A nanobody against the DUF2019 domain-containing protein of Butyricimonas virosa

This site asks a binder to cover exposed aromatic rings while accommodating the charged side chains among them. On the DUF2019 domain-containing protein of Butyricimonas virosa, a mostly helical surface sets tryptophan, phenylalanine and tyrosines beside aspartates and lysines. Burying a ring is usually favorable, whereas burying a charge without a partner is costly. Every structure and outcome here is predicted, and none comes from measurement.

Target sequence: MRKIKNVEDALILFESNVDIIHECSKSGNYRKGNRAYDHVETIVKYLLENNAIESLKTFYESSDLYLRLSAAVYLAPLDSENCYKIIKEIMDADEGWASFDAKYTLKEWSKLSDPKVYDRILAK

Starting nanobody: QVKLQESGGGLVQPGESLTLSCAVSVRDEDDQVMGWYRQAPGKQREMVASIMDVGLTLYLDSVKGRFTVSRDNTKNTVKLQMNSLKPEDTAIYYCNASEMEVRKRIYYWGQGTQVTVSS

Folding the sequences together gives this model.
């Protein structure tokens, strides 16, 4: 992954890597998908270090359900009630990988929404 | 560890049916996603069908209505019923299991079984 220049660039990279993860789920290219997951954590760490994690809220209303899901996942420690509603709406849409992954996400909700998640990401 | 073994591939005529089966030797949790991917020569591997422990399914659009994925949690098996087979369904079919952590998916693969539909 290229060097993150600023918050706007971090958001572009976030969207790009989330798209790679989505396509790798469809193709089963797990090595590329896992690298894209690692890139997303690096981007989220950058956003946390720059007090800009809330910039991911720009994706809450995306027409791309997978991008909405992914943003809600990383905002859950901060915005748990709103993120739960968003993820549940995606699950209830019953459409493709996004809805499938939303169901798994809600099974792990207590882990996902734990405020200590950010401490773990920052420690990497 | 999760180990997967496919069976049921073969050579068939267009319009015929096949059933693929996959035995999983060890499962980690109740929440594994299992399913089938395929790869035709010169093409990228693609998801064909996926199934959760509670029977929720997801299908590749081109196989909807023709293919059915199912799982038997008591025998730790997943099956793919393939009806109305077409030459474009010719591929190596891979059984898949995956575990989902909050941010990352971990994949396990079978060795693959060849399905050939005569043209």
């Amino acid at each position: 992954m290229r060097k993150i220049k600023n918050v706007e660039d971090a958001l572009i990279l976030f969207e790009s890597n989330v798209d790679i993860i989505h396509e790798c789920s469809k193709s089963g290219n797990y090595r590329k998908g896992n690298r894209a997951y690692d890139h997303v954590e690096t981007i989220v760490k950058y956003l946390l270090e720059n007090n800009a994690i809330e910039s991911l809220k720009t994706f809450y209303e995306s027409s791309d359900l997978y991008l909405r899901l992914s943003a809600a996942v990383y905002l859950a420690p901060l915005d748990s009630e709103n993120c739960y509603k968003i993820i549940k709406e995606i699950m209830d849409a019953d459409e493709g990988w996004a809805s499938f992954d939303a169901k798994y996400t809600l099974k792990e909700w207590s882990k996902l929404s734990d405020p200590k998640v950010y401490d773990r990401i920052l420690a990497k | 560890q999760v180990k997967l073994q496919e069976s049921g591939g073969g050579l068939v005529q267009p319009g015929e049916s096949l059933t693929l089966s996959c035995a999983v030797s060890v499962r980690d949790e109740d929440d594994q996603v299992m399913g089938w991917y395929r790869q035709a020569p010169g093409k990228q591997r693609e998801m064909v069908a996926s199934i959760m422990d509670v029977g929720l399914t997801l299908y590749l659009d081109s196989v909807k209505g023709r293919f059915t994925v199912s799982r038997d949690n008591t025998k730790n098996t997943v099956k793919l019923q393939m009806n109305s087979l077409k030459p474009e369904d010719t591929a190596i079919y891979y059984c898949n299991a995956s575990e989902m952590e909050v941010r990352k998916r971990i994949y396990y693969w079978g060795q693959g079984t060849q399905v050939t539909v005569s043209s």

In the starting model, binder Val33, Ser50, Met52 and Leu58 surround target Phe100. The nanobody's framework lies along the target from Ser25 to Tyr30, and its CDR3 loop forms salt bridges to target Asp38, Glu41 and Asp101. All mutations are in the binder, and each variant is built on and compared with the running best.

Variant 1. Leu58→Asn + Val102→Ala + Arg103→Gln + Arg105→Glu alters CDR2 and CDR3. Leu58 rests on target Gly96, Trp97 and Phe100, Val102 meets target Leu112, and the arginines pair with target Glu41 and Asp101, respectively. Computed binding goes down sharply. No reliable pose emerges, so the cause is uncertain, though removing hydrophobic cover and placing an acid near target Asp101 are plausible costs.

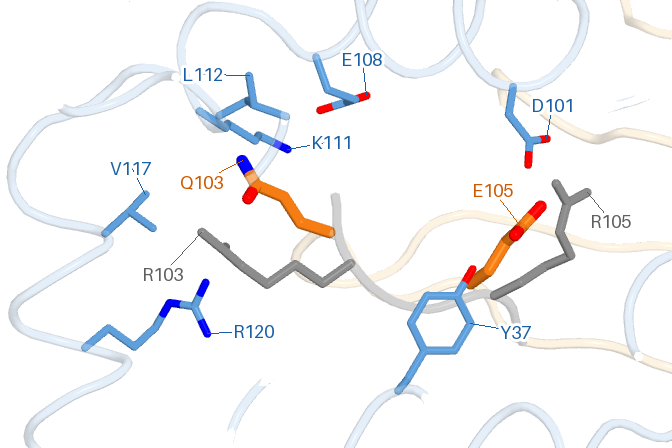
Arg103→Gln and Arg105→Glu, with the variant laid onto the earlier pose, show old side chains in gray, new ones in orange and target residues, including Asp101 and Arg120, in blue. Each close-up shows one of several predicted models, with close polar atoms joined by dashes; some don't hold up in repeat predictions, and the text doesn't count them.

Variant 2. Leu56→Ser + Lys104→Tyr replaces a CDR2 leucine touching target Lys103 and a CDR3 lysine that lies against target Asn34 and Tyr37 and pairs with Asp38. The predicted gain is large, and this becomes the running best. The tyrosine keeps the packing without the salt bridge, the serine only grazes the target, and binder Gln44 loses its hydrogen bond to target Ser27. The salt bridge appears dispensable, but these contacts do not explain the gain or assign it to either mutation.

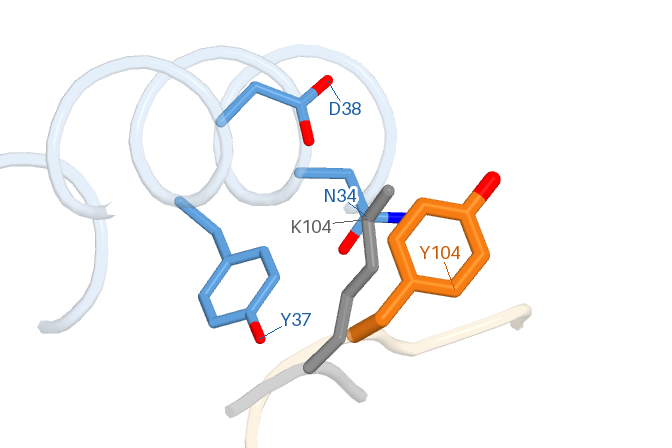
Lys104→Tyr is shown beside target Asn34, Tyr37 and Asp38.

Variant 3. Val33→Gln + Arg103→Gly changes the CDR1 valine on target Phe100 and a CDR3 arginine now resting on target Tyr37 and Ser70. The calculation strongly disfavors the pair. Glutamine still reaches target Phe100, while glycine makes only glancing contact. A polar amide may suit the ring less well than valine, although neither mutation is isolated.

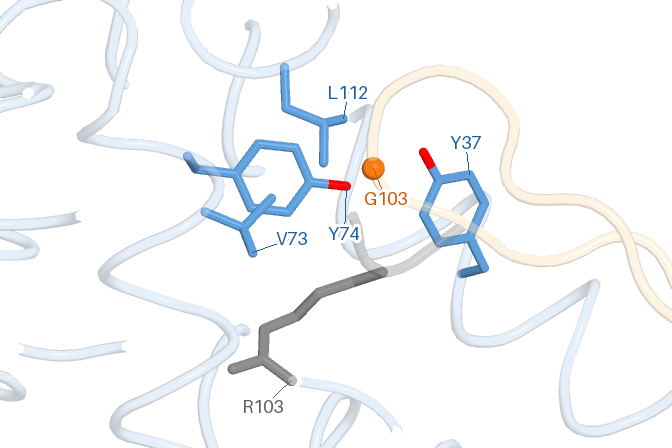
Arg103→Gly appears near target Tyr37, Val73 and Tyr74, with the old binder laid onto the new pose.

Variant 4. Val33→Gln + Val102→Gly exchanges the valines that touch target Phe100 and Leu112. The result is a predicted loss. Neither replacement holds a steady contact. Binder Met52 leaves target Lys103 and binder Arg105 loses its backbone hydrogen bond to target Asn34, while binder Arg103 trades target Tyr37 for a salt bridge to Glu41. Reduced hydrophobic packing is a likely contributor.

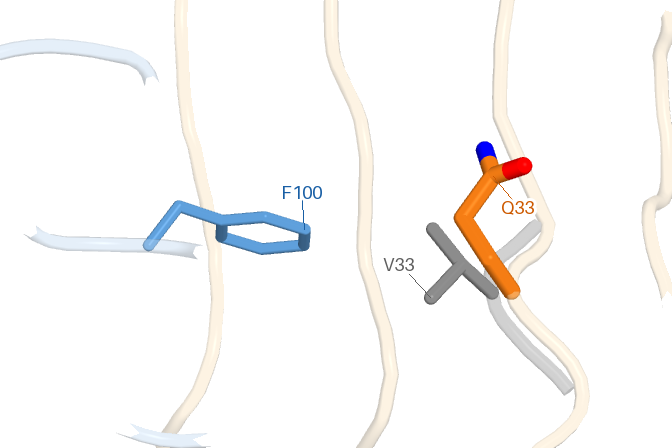
Val33→Gln is drawn with target Phe100.

Variant 5. Tyr104→Arg acts alone on the CDR3 ring that lies against target Asn34 and Tyr37. Computed binding is essentially unchanged, and the tyrosine stays. Arginine restores the salt bridge to target Asp38 but approaches the like charge of target Lys124, and binder Gln32 gains a hydrogen bond to target Tyr104. Together these changes seem to be worth about as much as the ring's packing.

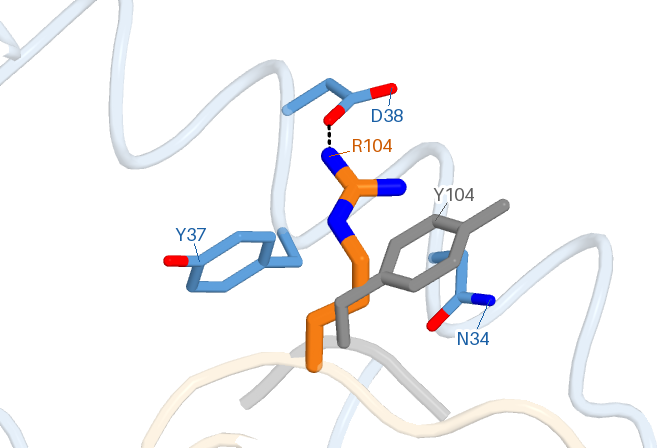
Tyr104→Arg is shown with target Asn34, Tyr37 and Asp38.

Variant 6. Val102→Gly + Tyr104→Arg changes the CDR3 residues touching target Leu112 and target Asn34 and Tyr37, respectively. Computed binding goes down. Arginine again pairs with target Asp38, and glycine has no lasting contact. Since the arginine alone is neutral, Val102→Gly is the probable cause, through lost packing or a more flexible loop.

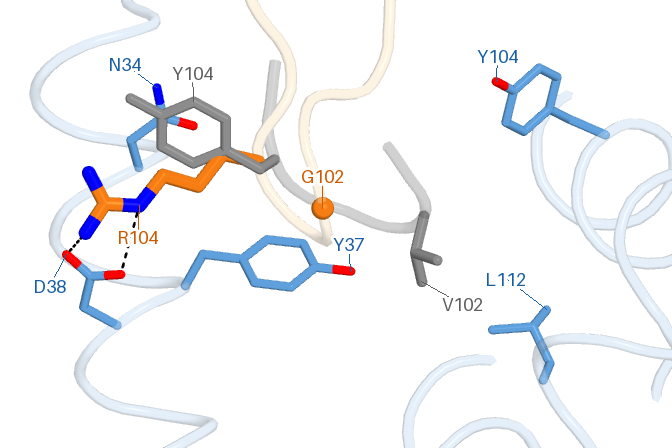
Tyr104→Arg and Val102→Gly appear with target Asn34, Asp38, Tyr104 and Leu112.

Variant 7. Val54→Leu + Tyr104→Phe enlarges a CDR2 residue that brushes target Lys107 and removes the hydroxyl from the ring on target Asn34 and Tyr37. This is disfavored by the calculation. Phenylalanine preserves the ring's contacts, and leucine finds no steady partner. The hydroxyl or the valine's compact shape may matter, but the contacts offer no clear explanation.

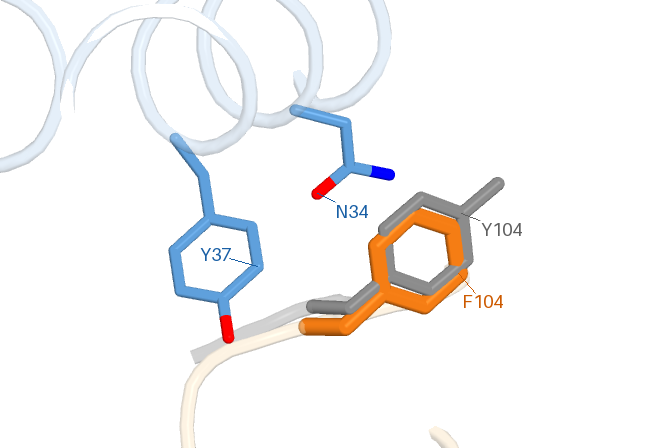
Tyr104→Phe is drawn beside target Asn34 and Tyr37.

Variant 8. Val54→Gln + Tyr107→Arg alters the same CDR2 position near target Lys107 and a CDR3 tyrosine resting on target Gly28 and Tyr30. A predicted loss follows. Glutamine remains peripheral, arginine keeps only the Tyr30 contact, and binder Tyr104 slips off target Asn34. A long, charged side chain may fit this uncharged patch poorly, though the glutamine could also contribute.

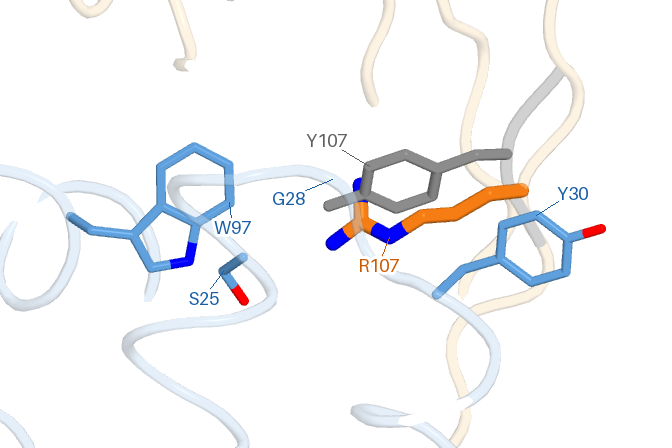
Tyr107→Arg is shown near target Ser25, Gly28, Tyr30 and Trp97.

Variant 9. Asp53→Glu + Glu101→Arg lengthens the CDR2 acid paired with target Lys107 and reverses a CDR3 charge at the edge of target Tyr104. Computed binding goes down. The salt bridge disappears, the arginine stays marginal, and binder Gln44 regains its hydrogen bond to target Ser27. Neither new side chain appears to offer the target much, but the loss cannot be assigned to either.

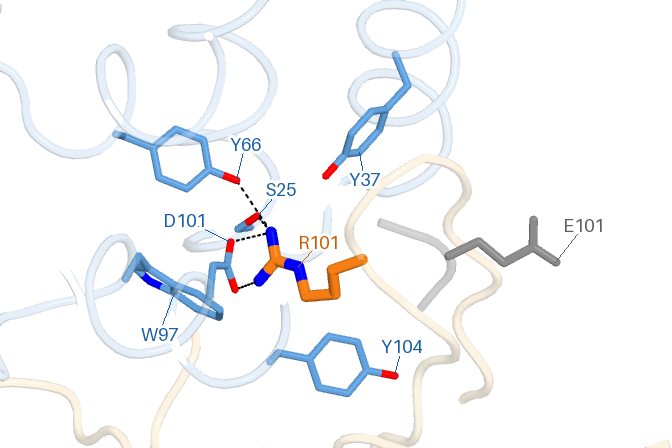
Glu101→Arg appears with target Trp97, Asp101 and Tyr104, the old binder laid onto the new pose.

Variant 10. Thr57→Ile + Met100→Val + Arg105→Tyr + Tyr107→Leu mainly changes CDR3. Thr57, in CDR2, grazes target Phe100; Met100 lies on target Tyr104; Arg105 bonds to target Asn34 and Asp101; and Tyr107 covers target Gly28 and Tyr30. The calculation disfavors the combination. Isoleucine stays peripheral, and valine retains target Tyr104 and adds a backbone hydrogen bond to it, but the new tyrosine and leucine make little or no contact. Taking target Asp101's charged partner away is a plausible cost.

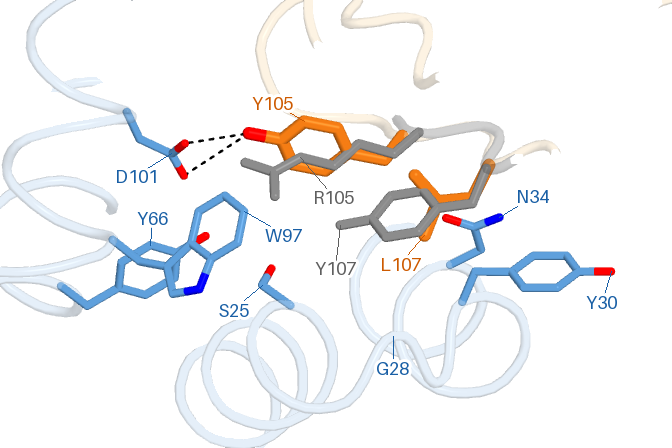
Arg105→Tyr and Tyr107→Leu are drawn with target Gly28, Tyr30, Asn34 and Asp101.

Variant 11. Tyr107→Gly removes the CDR3 side chain lying on target Gly28 and Tyr30. Computed binding goes up, and the mutation is carried forward. Glycine itself scarcely reaches target Tyr30, but binder Asn96 now hydrogen-bonds to that residue and joins binder Arg105 in packing against it. Removing the side chain apparently lets its neighbors close in, which the bulkier arginine and leucine may not allow.

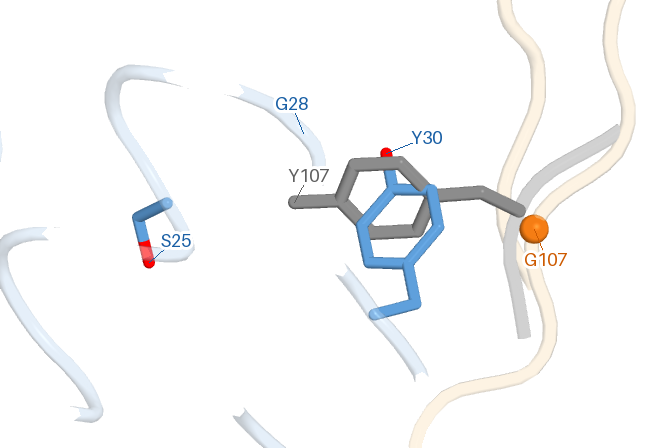
Tyr107→Gly is shown beside target Ser25, Gly28 and Tyr30.

Variant 12. Asp53→Thr + Ser98→Val + Met100→Tyr + Arg103→Gly changes the CDR2 partner of target Lys107 and three CDR3 residues. Ser98 brushes target Tyr30, Met100 rests on target Tyr104, and Arg103 now only skims target Tyr37. The set is favored by the calculation and becomes the running best. Valine sits against target Tyr30, and the new tyrosine keeps target Tyr104 while hydrogen-bonding to Asp101. Threonine and glycine contribute little contact. Binder Tyr37 and Tyr104 gain hydrogen bonds to target Tyr30 and Asp38, respectively. A closer central fit probably outweighs the contacts lost at target Lys107 and Leu112, though no single mutation can take the credit.

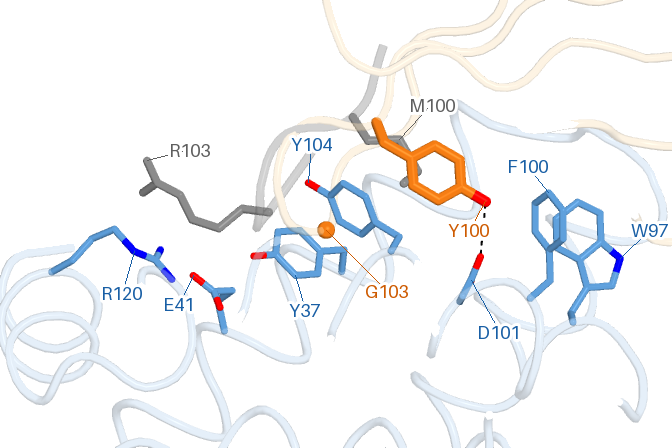
Arg103→Gly and Met100→Tyr appear with target Tyr37, Glu41, Asp101 and Tyr104.

Variant 13. Met52→Thr shortens a CDR2 side chain that spans target Phe100, Lys103 and Tyr104. It brings a predicted loss. Threonine reaches only Phe100, suggesting that methionine's length and flexibility let it cover both rings and the lysine's hydrocarbon stem.

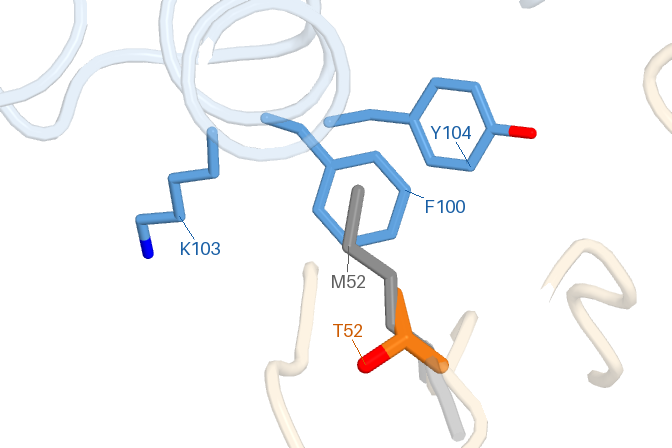
Met52→Thr is drawn with target Phe100, Lys103 and Tyr104.

Variant 14. Asp30→Ile replaces a CDR1 acid that has no stable contact with the target. Computed binding holds about level, and the aspartate is kept. Isoleucine makes no steady contact either, so this position probably lies outside the interface.

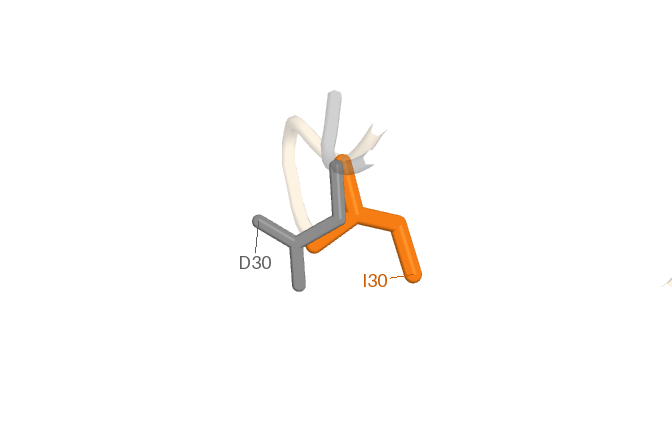
Asp30→Ile is shown with no target residue close enough to draw.

Variant 15. Leu58→Arg + Val102→Asp + Tyr104→Met + Arg105→Trp spans CDR2 and CDR3. Leu58 covers target Gly96, Trp97 and Phe100, and Val102 makes a backbone hydrogen bond to target Tyr104. Binder Tyr104 meets target Asn34, Tyr37 and Asp38, while Arg105 engages target Tyr30, Asn34 and Asp101. The predicted loss is large. The new arginine takes over the salt bridge to target Asp101, which loses its hydrogen bond from binder Tyr100. Aspartate has no steady contact, methionine keeps only target Asn34, and tryptophan lies on target Tyr37 and Tyr104. The new contacts seem unable to replace CDR3's polar network.

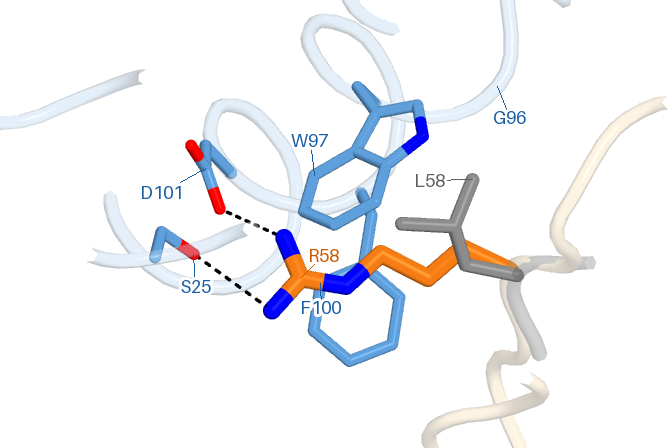
Leu58→Arg appears among target Ser25, Trp97, Phe100 and Asp101.

Variant 16. Ile51→Leu + Val98→Thr + Tyr100→Met + Gly103→Ala changes a CDR2 residue just reaching target Phe100, along with three in CDR3. Val98 touches target Tyr30, Tyr100 engages target Asp101 and Tyr104, and Gly103 skims target Asn34 and Tyr37. Computed binding goes down steeply. Without a dependable pose, lost packing at binder position 98 and the missing hydroxyl at 100 are only possible explanations.

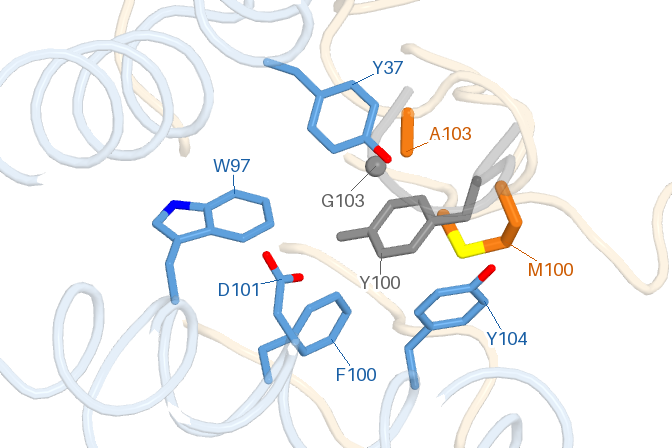
Tyr100→Met and Gly103→Ala are shown near target Tyr37, Asp101 and Tyr104, with the variant laid onto the earlier pose.

Variant 17. Ser50→Ala + Thr57→Asn + Leu58→Lys + Glu101→Ile centers on CDR2. Ser50 rests on target Phe100, Thr57 grazes it, Leu58 covers it along with target Gly96 and Trp97, and Glu101 brushes target Tyr104. The set is heavily disfavored by the calculation. Lysine leaves the rings to pair with target Asp94, and the other replacements hold no steady contact. Binder Arg45 and Met47 lose their hydrogen bonds to the target backbone, suggesting that the nanobody shifts as its hold on the aromatic patch loosens.

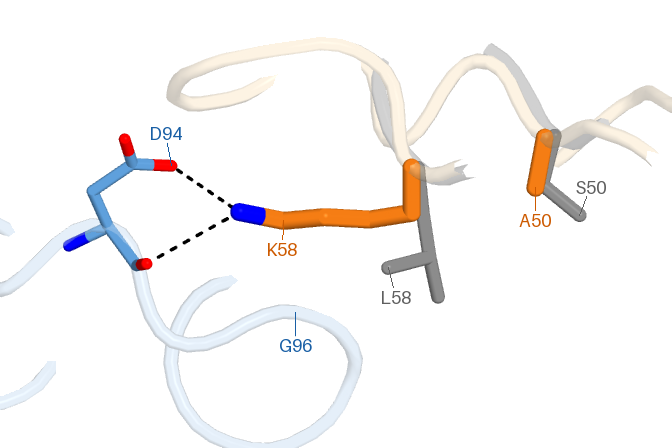
Leu58→Lys and Ser50→Ala appear with target Asp94 and Gly96, the old binder laid onto the new pose.

The overall best is variant 12, with a confidently modelled interface and a large predicted gain over the start. It carries Asp53→Thr + Leu56→Ser + Ser98→Val + Met100→Tyr + Arg103→Gly + Lys104→Tyr + Tyr107→Gly.

Final nanobody: QVKLQESGGGLVQPGESLTLSCAVSVRDEDDQVMGWYRQAPGKQREMVASIMTVGSTLYLDSVKGRFTVSRDNTKNTVKLQMNSLKPEDTAIYYCNAVEYEVGYRIGYWGQGTQVTVSS

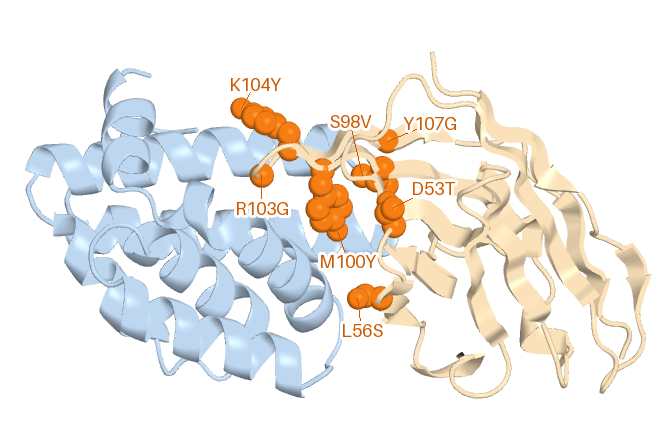
The whole final complex shows the target in pale blue, the binder in pale orange and side chains that differ from the start as orange spheres.

The predictions favor largely hydrophobic cover over target Trp97 and Phe100, supplied by binder Val33, Met47, Leu58, a small Ser50 and a long Met52. Only Met52 is tested alone, but every variant with a polar or charged residue at 33 or 58 is disfavored. Beside this patch, the modelled framework residues Tyr37, Arg45 and Met47 hydrogen-bond to the target backbone from Ser25 to Gly28.

In CDR3, the calculations favor binder Tyr100 and Arg105 as hydrogen-bonding and charged partners for target Asp101. Target Tyr30 is best accommodated with glycine at binder 107, a hydrogen bond from binder Asn96 and a compact hydrophobe at 98. Binder position 104, facing target Asp38, accepts tyrosine or arginine about equally where they are compared, and position 102 prefers valine to glycine. The predictions argue against shortening binder Met52, replacing Arg105, or giving up cover of the target's aromatic rings for a new salt bridge.